User: The target is a response regulator from Filimonas: MDTAHSEKKRILIIEDDTDECDLMAEHFSRYFRISGFVDNYDELMHLIQPEQPPQLILTSLNLPRKNGLEILQELKSNKNLQQIPVIIMSVSFPDFLKTQAMQMGASACVDKPELYSNYATFCKDIYNLTMQ

The starting binder is a nanobody: QVQLVESGGGLVQAGGSLRLSCAASGSISSFHSMGWYRQAPGKQRELVAVIKSDGRTRYADSVEGRSTISSDNAKNTVYLQLSSLKPEDTAVYYCNAQAISRLSPRVRLLYWGQGTQVTVSS

This is the structural model for those sequences.
Amino acid sequence: MDTAHSEKKRILIIEDDTDECDLMAEHFSRYFRISGFVDNYDELMHLIQPEQPPQLILTSLNLPRKNGLEILQELKSNKNLQQIPVIIMSVSFPDFLKTQAMQMGASACVDKPELYSNYATFCKDIYNLTMQ
Amino acid sequence: QVQLVESGGGLVQAGGSLRLSCAASGSISSFHSMGWYRQAPGKQRELVAVIKSDGRTRYADSVEGRSTISSDNAKNTVYLQLSSLKPEDTAVYYCNAQAISRLSPRVRLLYWGQGTQVTVSS
């Protein structure tokens, strides 16, 4: 399924690993319009524009200061942002944390691939989740 | 605010060459990378080439050996030279920049141009 650049959903990504950001930029840009990468919640708040909010937020689970669950809680507690879908990603994502995240309002919890060569498939799978 | 303006697109015969340019303007502190994507009719957007601020480059398999990405950092401009053009290179070409935010060196802001049409006739 192909979409024109102007029709792609706008996304923000919270990720602190530079190499993973490069892989995500390459492969997610097939399906989404990435507005930016940030490595923490405070910088995420600086990027969100009220006139053109993101249509999806992707966050890694393991982040310095506030982790992905804490970020999810902050977003879902904010009346102006709680409608934005949030997907949490992690290399190691225990089932009890996935269950907790879903109860807190995450739209999905996904395992990051162990191999960088699998990032094309990973990004396509996330896109397919957003089509449901 | 960064604005990206592409130029150099147009109609070219198969086997020909074209040079695309992308000039960045606005409040620019530095770039992580600049590059080119393209979207052909009925296809998903794909990477064509990217150049990082340290000079490292990456090319899509479909253009490797027939394309060269380069930058002029003094002008905040990236160039894509395409040669041995084929009809399947027909697409809208989009400039992309990943700028390092003035707020934090760990924040990347992504900017896109409006696109420039390249049409390769047989």
């Amino acid at each position: 399924m192909d979409t024109a650049h102007s029709e792609k959903k706008r996304i923000l990504i919270i990720e602190d690993d530079t190499d993973e950001c490069d892989l995500m930029a390459e492969h997610f840009s097939r399906y989404f319009r990435i507005s930016g990468f940030v490595d923490n919640y405070d910088e995420l708040m600086h990027l969100i524009q009220p006139e053109q909010p993101p249509q999806l937020i992707l966050t890694s689970l393991n982040l310095p200061r506030k982790n992905g669950l804490e970020i999810l809680q902050e977003l879902k507690s904010n009346k102006n942002l709680q409608q934005i879908p949030v997907i949490i990603m992690s290399v190691s994502f225990p089932d009890f944390l996935k269950t907790q995240a879903m109860q807190m309002g995450a739209s999905a919890c996904v395992d990051k691939p162990e191999l960088y060569s699998n990032y094309a498939t990973f990004c396509k799978d996330i896109y397919n989740l957003t089509m449901q | 605010q960064v604005q990206l303006v592409e130029s150099g697109g147009g109609l070219v015969q198969a086997g020909g060459s074209l040079r695309l340019s992308c000039a960045a303007s606005g409040s620019i502190s530095s770039f992580h990378s600049m590059g080119w994507y393209r979207q052909a009719p009925g296809k998903q957007r794909e990477l064509v080439a990217v150049i990082k601020s340290d000079g490292r480059t990456r090319y899509a398999d479909s253009v490797e050996g027939r394309s060269t990405i380069s930058s002029d950092n003094a002008k905040n401009t990236v160039y894509l030279q395409l040669s041995s053009l084929k009809p399947e290179d027909t697409a809208v070409y989009y400039c992309n920049a990943q700028a390092i935010s003035r707020l934090s060196p760990r924040v990347r802001l992504l900017y896109w141009g409006q696109g420039t049409q390249v049409t390769v006739s047989s």

What does the site look like?

Advisor: It combines a target helix bearing Asp22 and Glu26 with an extended stretch from Ile34 to Asp39. The binder's CDR1 and CDR2 face the helix, CDR3 runs along the stretch, and the framework reaches the target's N-terminus. Numbering is sequential along each chain, not an antibody scheme. All structures and binding changes here are computed predictions, not observations.

User: Does R108D+L109M in the binder sacrifice binding strength?

Advisor: Yes, predicted strength falls sharply. Binder Arg108 pairs with target Asp22 and lies against Phe37, while binder Leu109 touches target Leu47. The mutant has no reliable pose. Charge repulsion at Asp22 is plausible, but the edits are not separated.

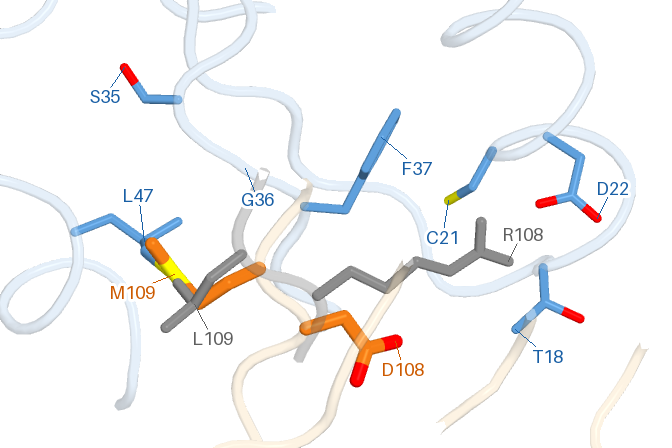
R108D+L109M near target Asp22, Phe37 and Leu47, with old side chains gray, new ones orange and target residues blue. Throughout, dashed lines are the polar contacts of just the one model drawn; some don't hold up in repeat predictions, and the text doesn't count them.

User: Explain what R106G does to binding.

Advisor: It enhances predicted binding, and this mutant becomes the incumbent. CDR3 trades a salt bridge with target Asp39 for a backbone hydrogen bond to it, perhaps through glycine's flexibility. The framework also gains hydrogen bonds to target Asp2.

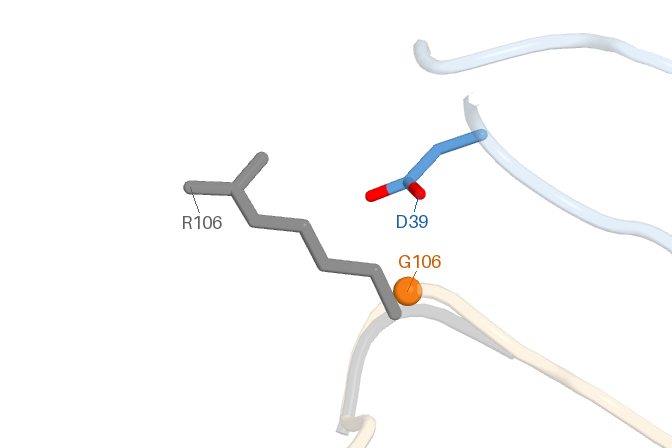
R106G beside target Asp39.

User: Quick sanity check on Q98M+G106N: gain, loss, or wash?

Advisor: A large predicted loss. Binder Met98 reaches target Cys21 and Phe37, and binder Asn106 keeps the backbone bond. However, framework Tyr37 lets go of target Ala25 and Ser29, so the new packing may unseat the old.

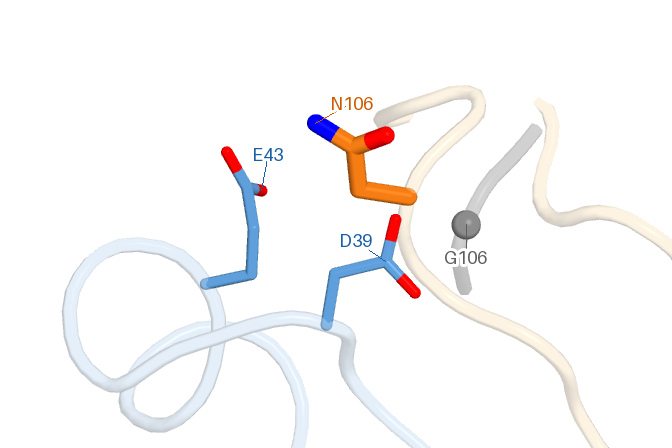
G106N beside target Asp39 and Glu43.

User: Should K52H+R108A go into the affinity-maturation round?

Advisor: No; it is predicted to undermine binding badly, leaving no dependable pose. Both original side chains form salt bridges with target Asp22, which probably misses their positive charge.

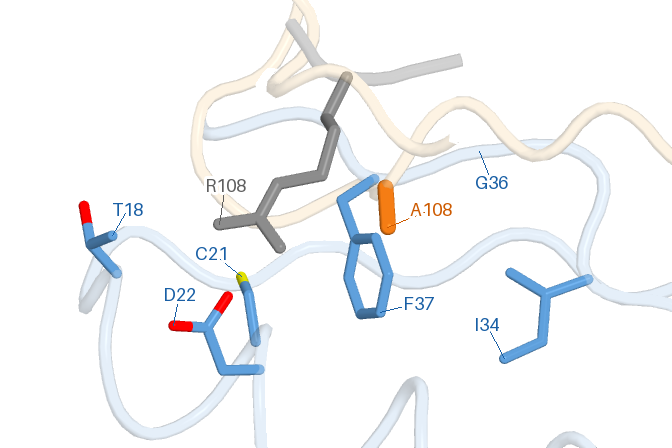
R108A laid onto the earlier pose, near target Asp22 and Phe37.

User: Does S104F+L110D sacrifice strength?

Advisor: Yes, heavily, in the prediction, and the pose becomes uncertain. Binder Ser104 only grazes target Glu43, but binder Leu110 nestles against target Ile34 and Phe37. A charge on that hydrophobic patch is the likelier culprit, though not isolated.

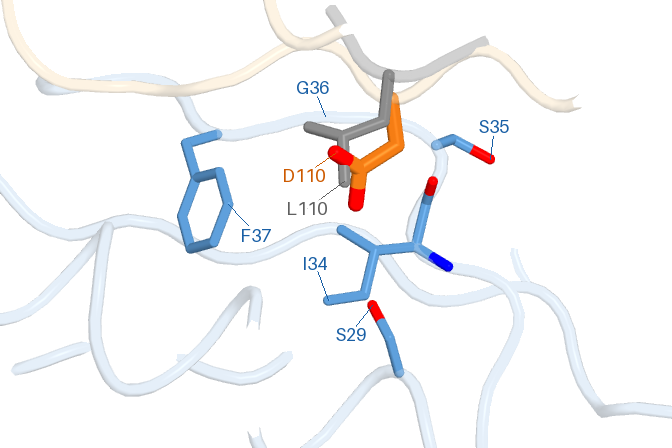
L110D laid onto the earlier pose, near target Ile34 and Phe37.

User: Explain what G106D does.

Advisor: It severely impairs modelled binding, with no trustworthy pose. The incumbent's glycine bonds to the backbone of target Asp39, and an aspartate there would probably be repelled by Asp39 and nearby Glu43.

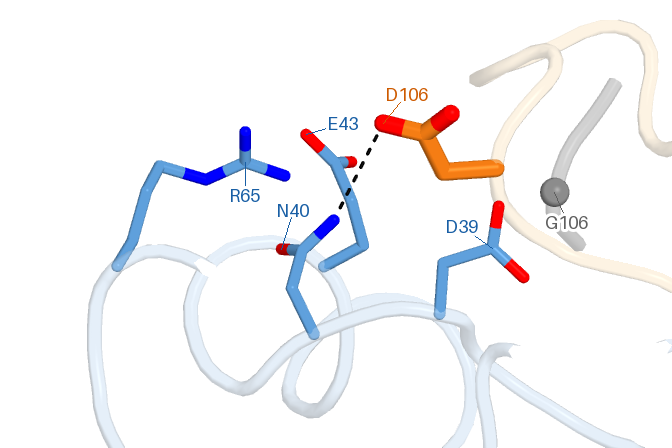
G106D among target Asp39, Asn40, Glu43 and Arg65.

User: H32Y: gain, loss, or wash?

Advisor: A large computed loss. His32 in CDR1 hydrogen-bonds to target Asp22, and the mutant cannot be placed reliably. The larger ring may not fit this incumbent.

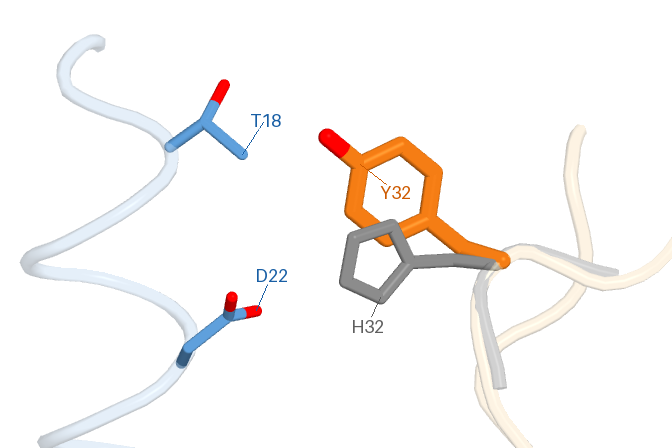
H32Y laid onto the earlier pose, near target Thr18 and Asp22.

User: Should R108K go forward?

Advisor: No; predicted binding drops steeply, and no clear pose emerges. Lysine keeps the charge, which suggests that arginine's flat, branched tip matters for engaging target Asp22 while lying against Phe37.

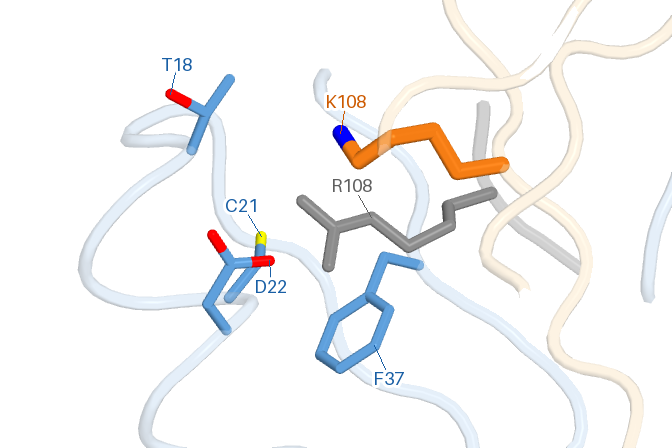
R108K near target Thr18, Cys21, Asp22 and Phe37.

User: Does F31I cost any strength?

Advisor: No, predicted strength is about the same. Neither side chain at this CDR1 position makes lasting contact with the target. The incumbent stays, keeping Phe31.

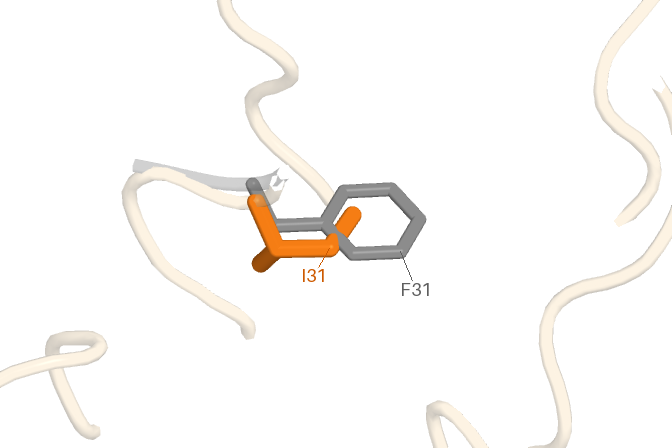
F31I, with no target residue close enough to draw.

User: What does H32F do to binding?

Advisor: It greatly impairs predicted binding and leaves the pose unresolved. Phenylalanine cannot reproduce histidine's hydrogen bond to target Asp22, which may be part of the reason.

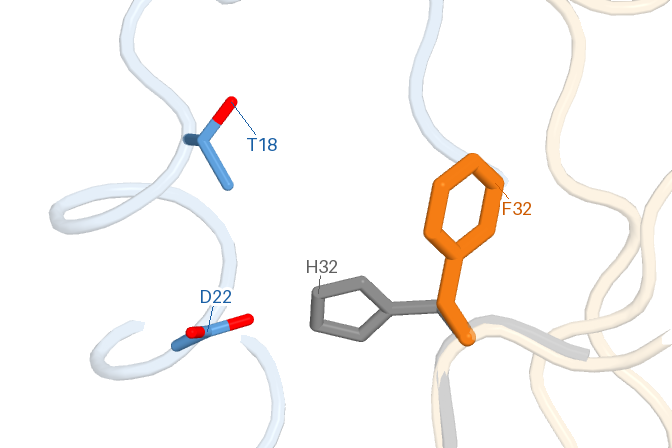
H32F laid onto the earlier pose, near target Thr18 and Asp22.

User: Quick check on H32N: gain, loss, or wash?

Advisor: A predicted loss. Binder Asn32 touches target Thr18 but drops the bond to Asp22, and framework Tyr37 moves from target Ala25 and Ser29 to Glu26. Polarity alone seems insufficient.

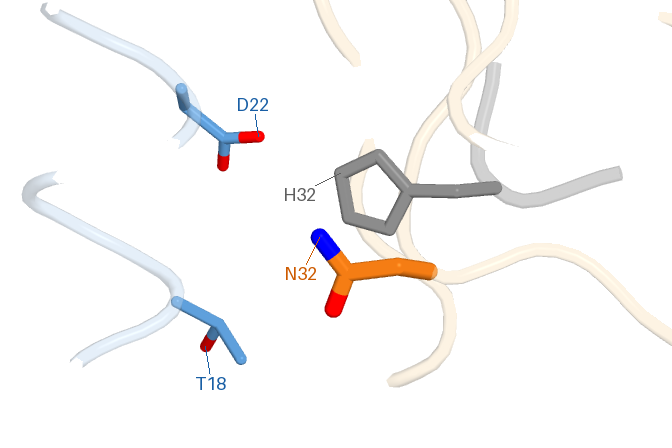
H32N beside target Thr18 and Asp22.

User: Should Q98L+G106A go into the maturation round?

Advisor: No; it is expected to undermine binding severely. Binder Leu98 meets target Phe37, and binder Ala106 keeps the backbone bond to target Asp39. Yet the pose shifts, and framework Tyr37 again loses its usual partners. Either edit could be responsible.

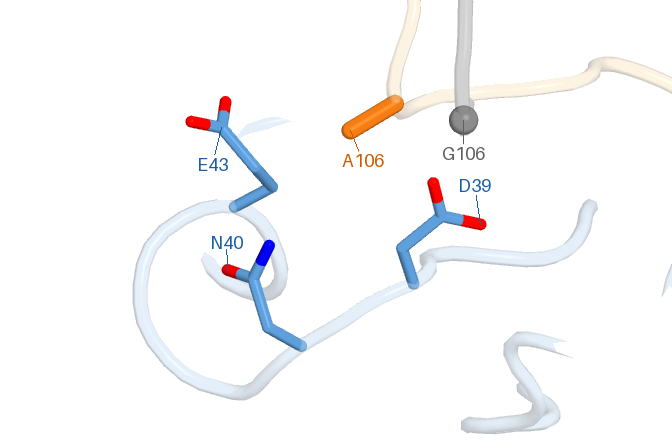
G106A near target Asp39, Asn40 and Glu43.

User: Does H32Y+A99V sacrifice binding strength?

Advisor: No, predicted strength improves, making this the incumbent. Binder Tyr32 hydrogen-bonds to target Asp22 and rests against it and Thr18, while CDR3 gains packing on target Glu43 and His46. Since H32Y alone fares badly in the same background, binder Val99 makes the difference. It has no steady target contact, so it may help by shaping the loops around the tyrosine.

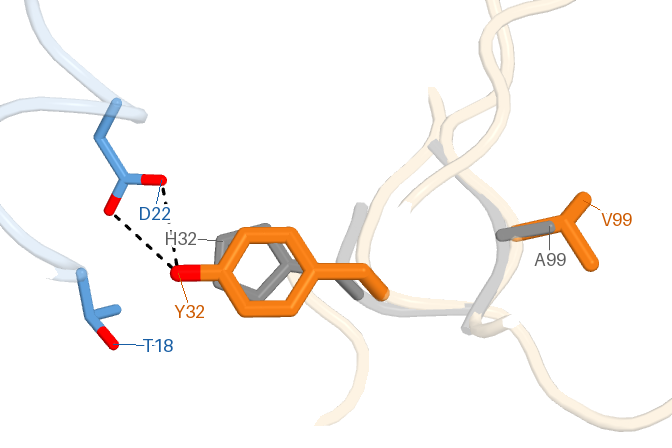
H32Y+A99V with target Thr18 and Asp22.

User: Explain what R58H+R108Q does.

Advisor: It sharply impairs computed binding, and no convincing pose remains. The edits remove salt bridges to target Glu26 and Asp22 respectively, probably loosening the hold on the acidic helix.

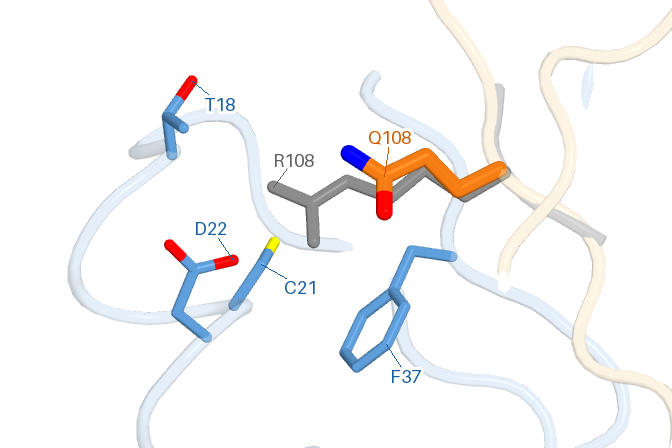
R108Q laid onto the earlier pose, near target Asp22 and Phe37.

User: L103Q+L110I: gain, loss, or wash?

Advisor: A modelled loss. Binder Gln103 only brushes target His46, where leucine packs. Binder Ile110 keeps its predecessor's contacts and adds packing on target Ser35 and Gly36. These contacts do not clearly explain the decline.

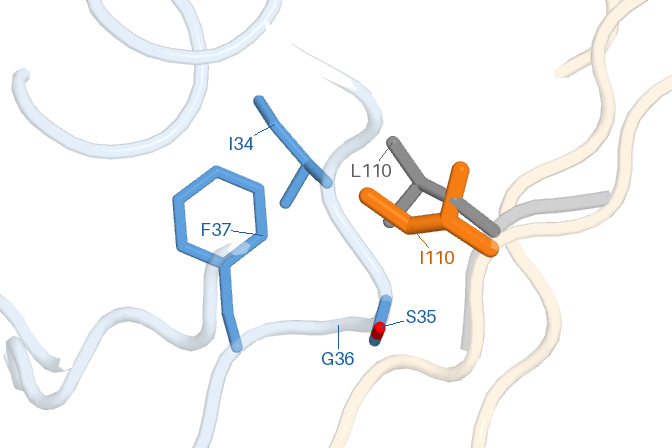
L110I along target Ile34, Ser35, Gly36 and Phe37.

User: Should S33A+L103D go forward?

Advisor: Yes; it is predicted to boost binding, and becomes the incumbent. Neither new residue contacts the target steadily. Binder Ser104 gains a hydrogen bond to target Glu43, while packing on target His46 and binder Arg108's bond to target Thr18 disappear. The cause of the gain is unclear, and neither edit can take sole credit.

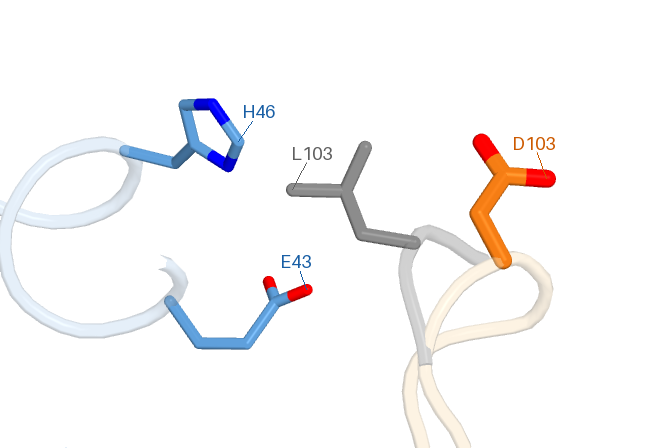
L103D near target Glu43 and His46.

User: Does R108H+L110Q sacrifice strength?

Advisor: Yes, predicted strength plunges, with no settled pose. Histidine probably cannot replace arginine's salt bridge to target Asp22, and polar glutamine seems ill suited to target Ile34 and Phe37.

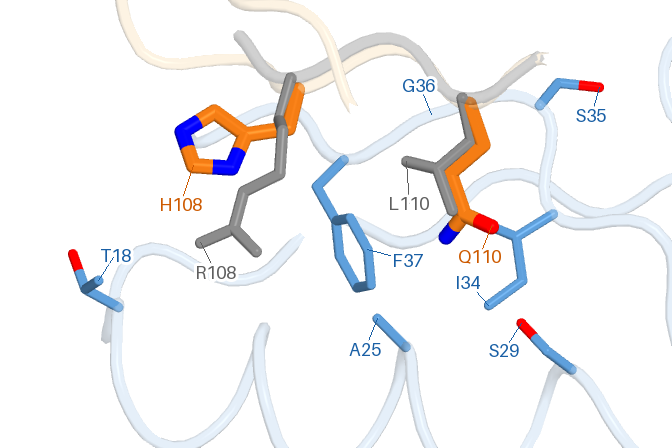
R108H+L110Q laid onto the earlier pose, near target Thr18, Ile34 and Phe37.

User: Explain what Q98M does by itself.

Advisor: It strongly impairs predicted binding. Binder Gln98 scarcely reaches target Ala25, whereas methionine presses on Phe37. The pose shifts, and binder Tyr32 and Tyr37 lose their hydrogen bonds to target Asp22 and Ala25. A hydrophobic residue here may pull the binder out of position, which would also fit both double mutants involving this site.

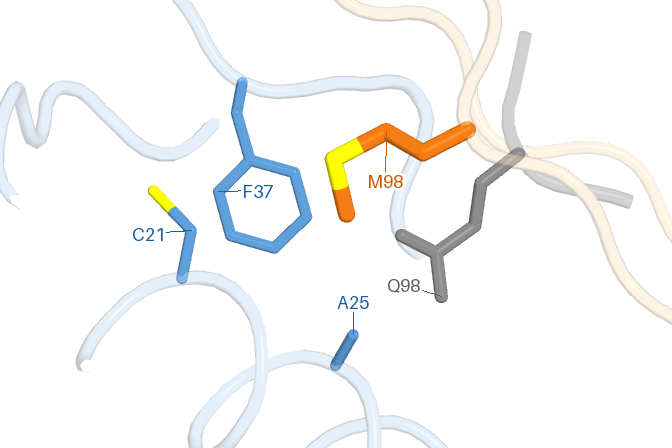
Q98M near target Cys21, Ala25 and Phe37.

User: Which design comes out best?

Advisor: The incumbent carrying H32Y+S33A+A99V+L103D+R106G, with a confident modelled interface and far better predicted binding than the start: QVQLVESGGGLVQAGGSLRLSCAASGSISSFYAMGWYRQAPGKQRELVAVIKSDGRTRYADSVEGRSTISSDNAKNTVYLQLSSLKPEDTAVYYCNAQVISRDSPGVRLLYWGQGTQVTVSS

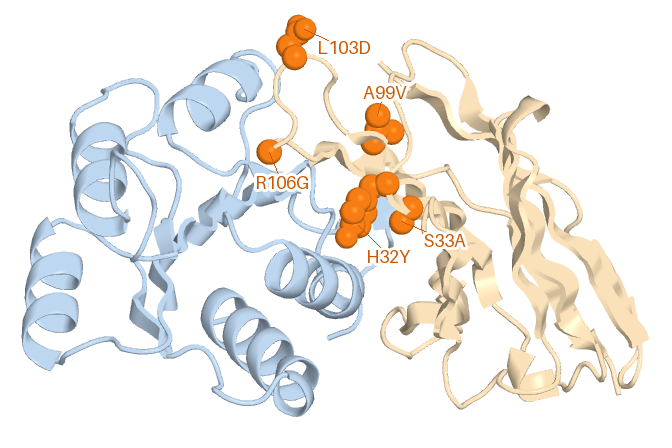
The final complex, target pale blue and binder pale orange, with side chains that differ from the start as orange spheres.

User: What does this target want from a binder?

Advisor: The predictions favor positive charges and hydrogen-bond donors facing the acidic helix: binder Arg108, Lys52 and Tyr32 around target Asp22, and binder Arg58 at target Glu26. They favor leucine at binder position 110 against target Ile34 and Phe37, and glycine at binder position 106, with CDR3 bonded backbone to backbone along the target. Framework Tyr37, Gln44, Arg45 and Trp112 extend the interface, though no mutant tests them.

On the binder, they argue against replacing Arg108, even with lysine, and against aspartate at 106, polar residues at 110 or hydrophobic ones at 98, although some of that evidence comes from paired edits. At position 32 they disfavor phenylalanine and asparagine, and prefer tyrosine to histidine only alongside Val99.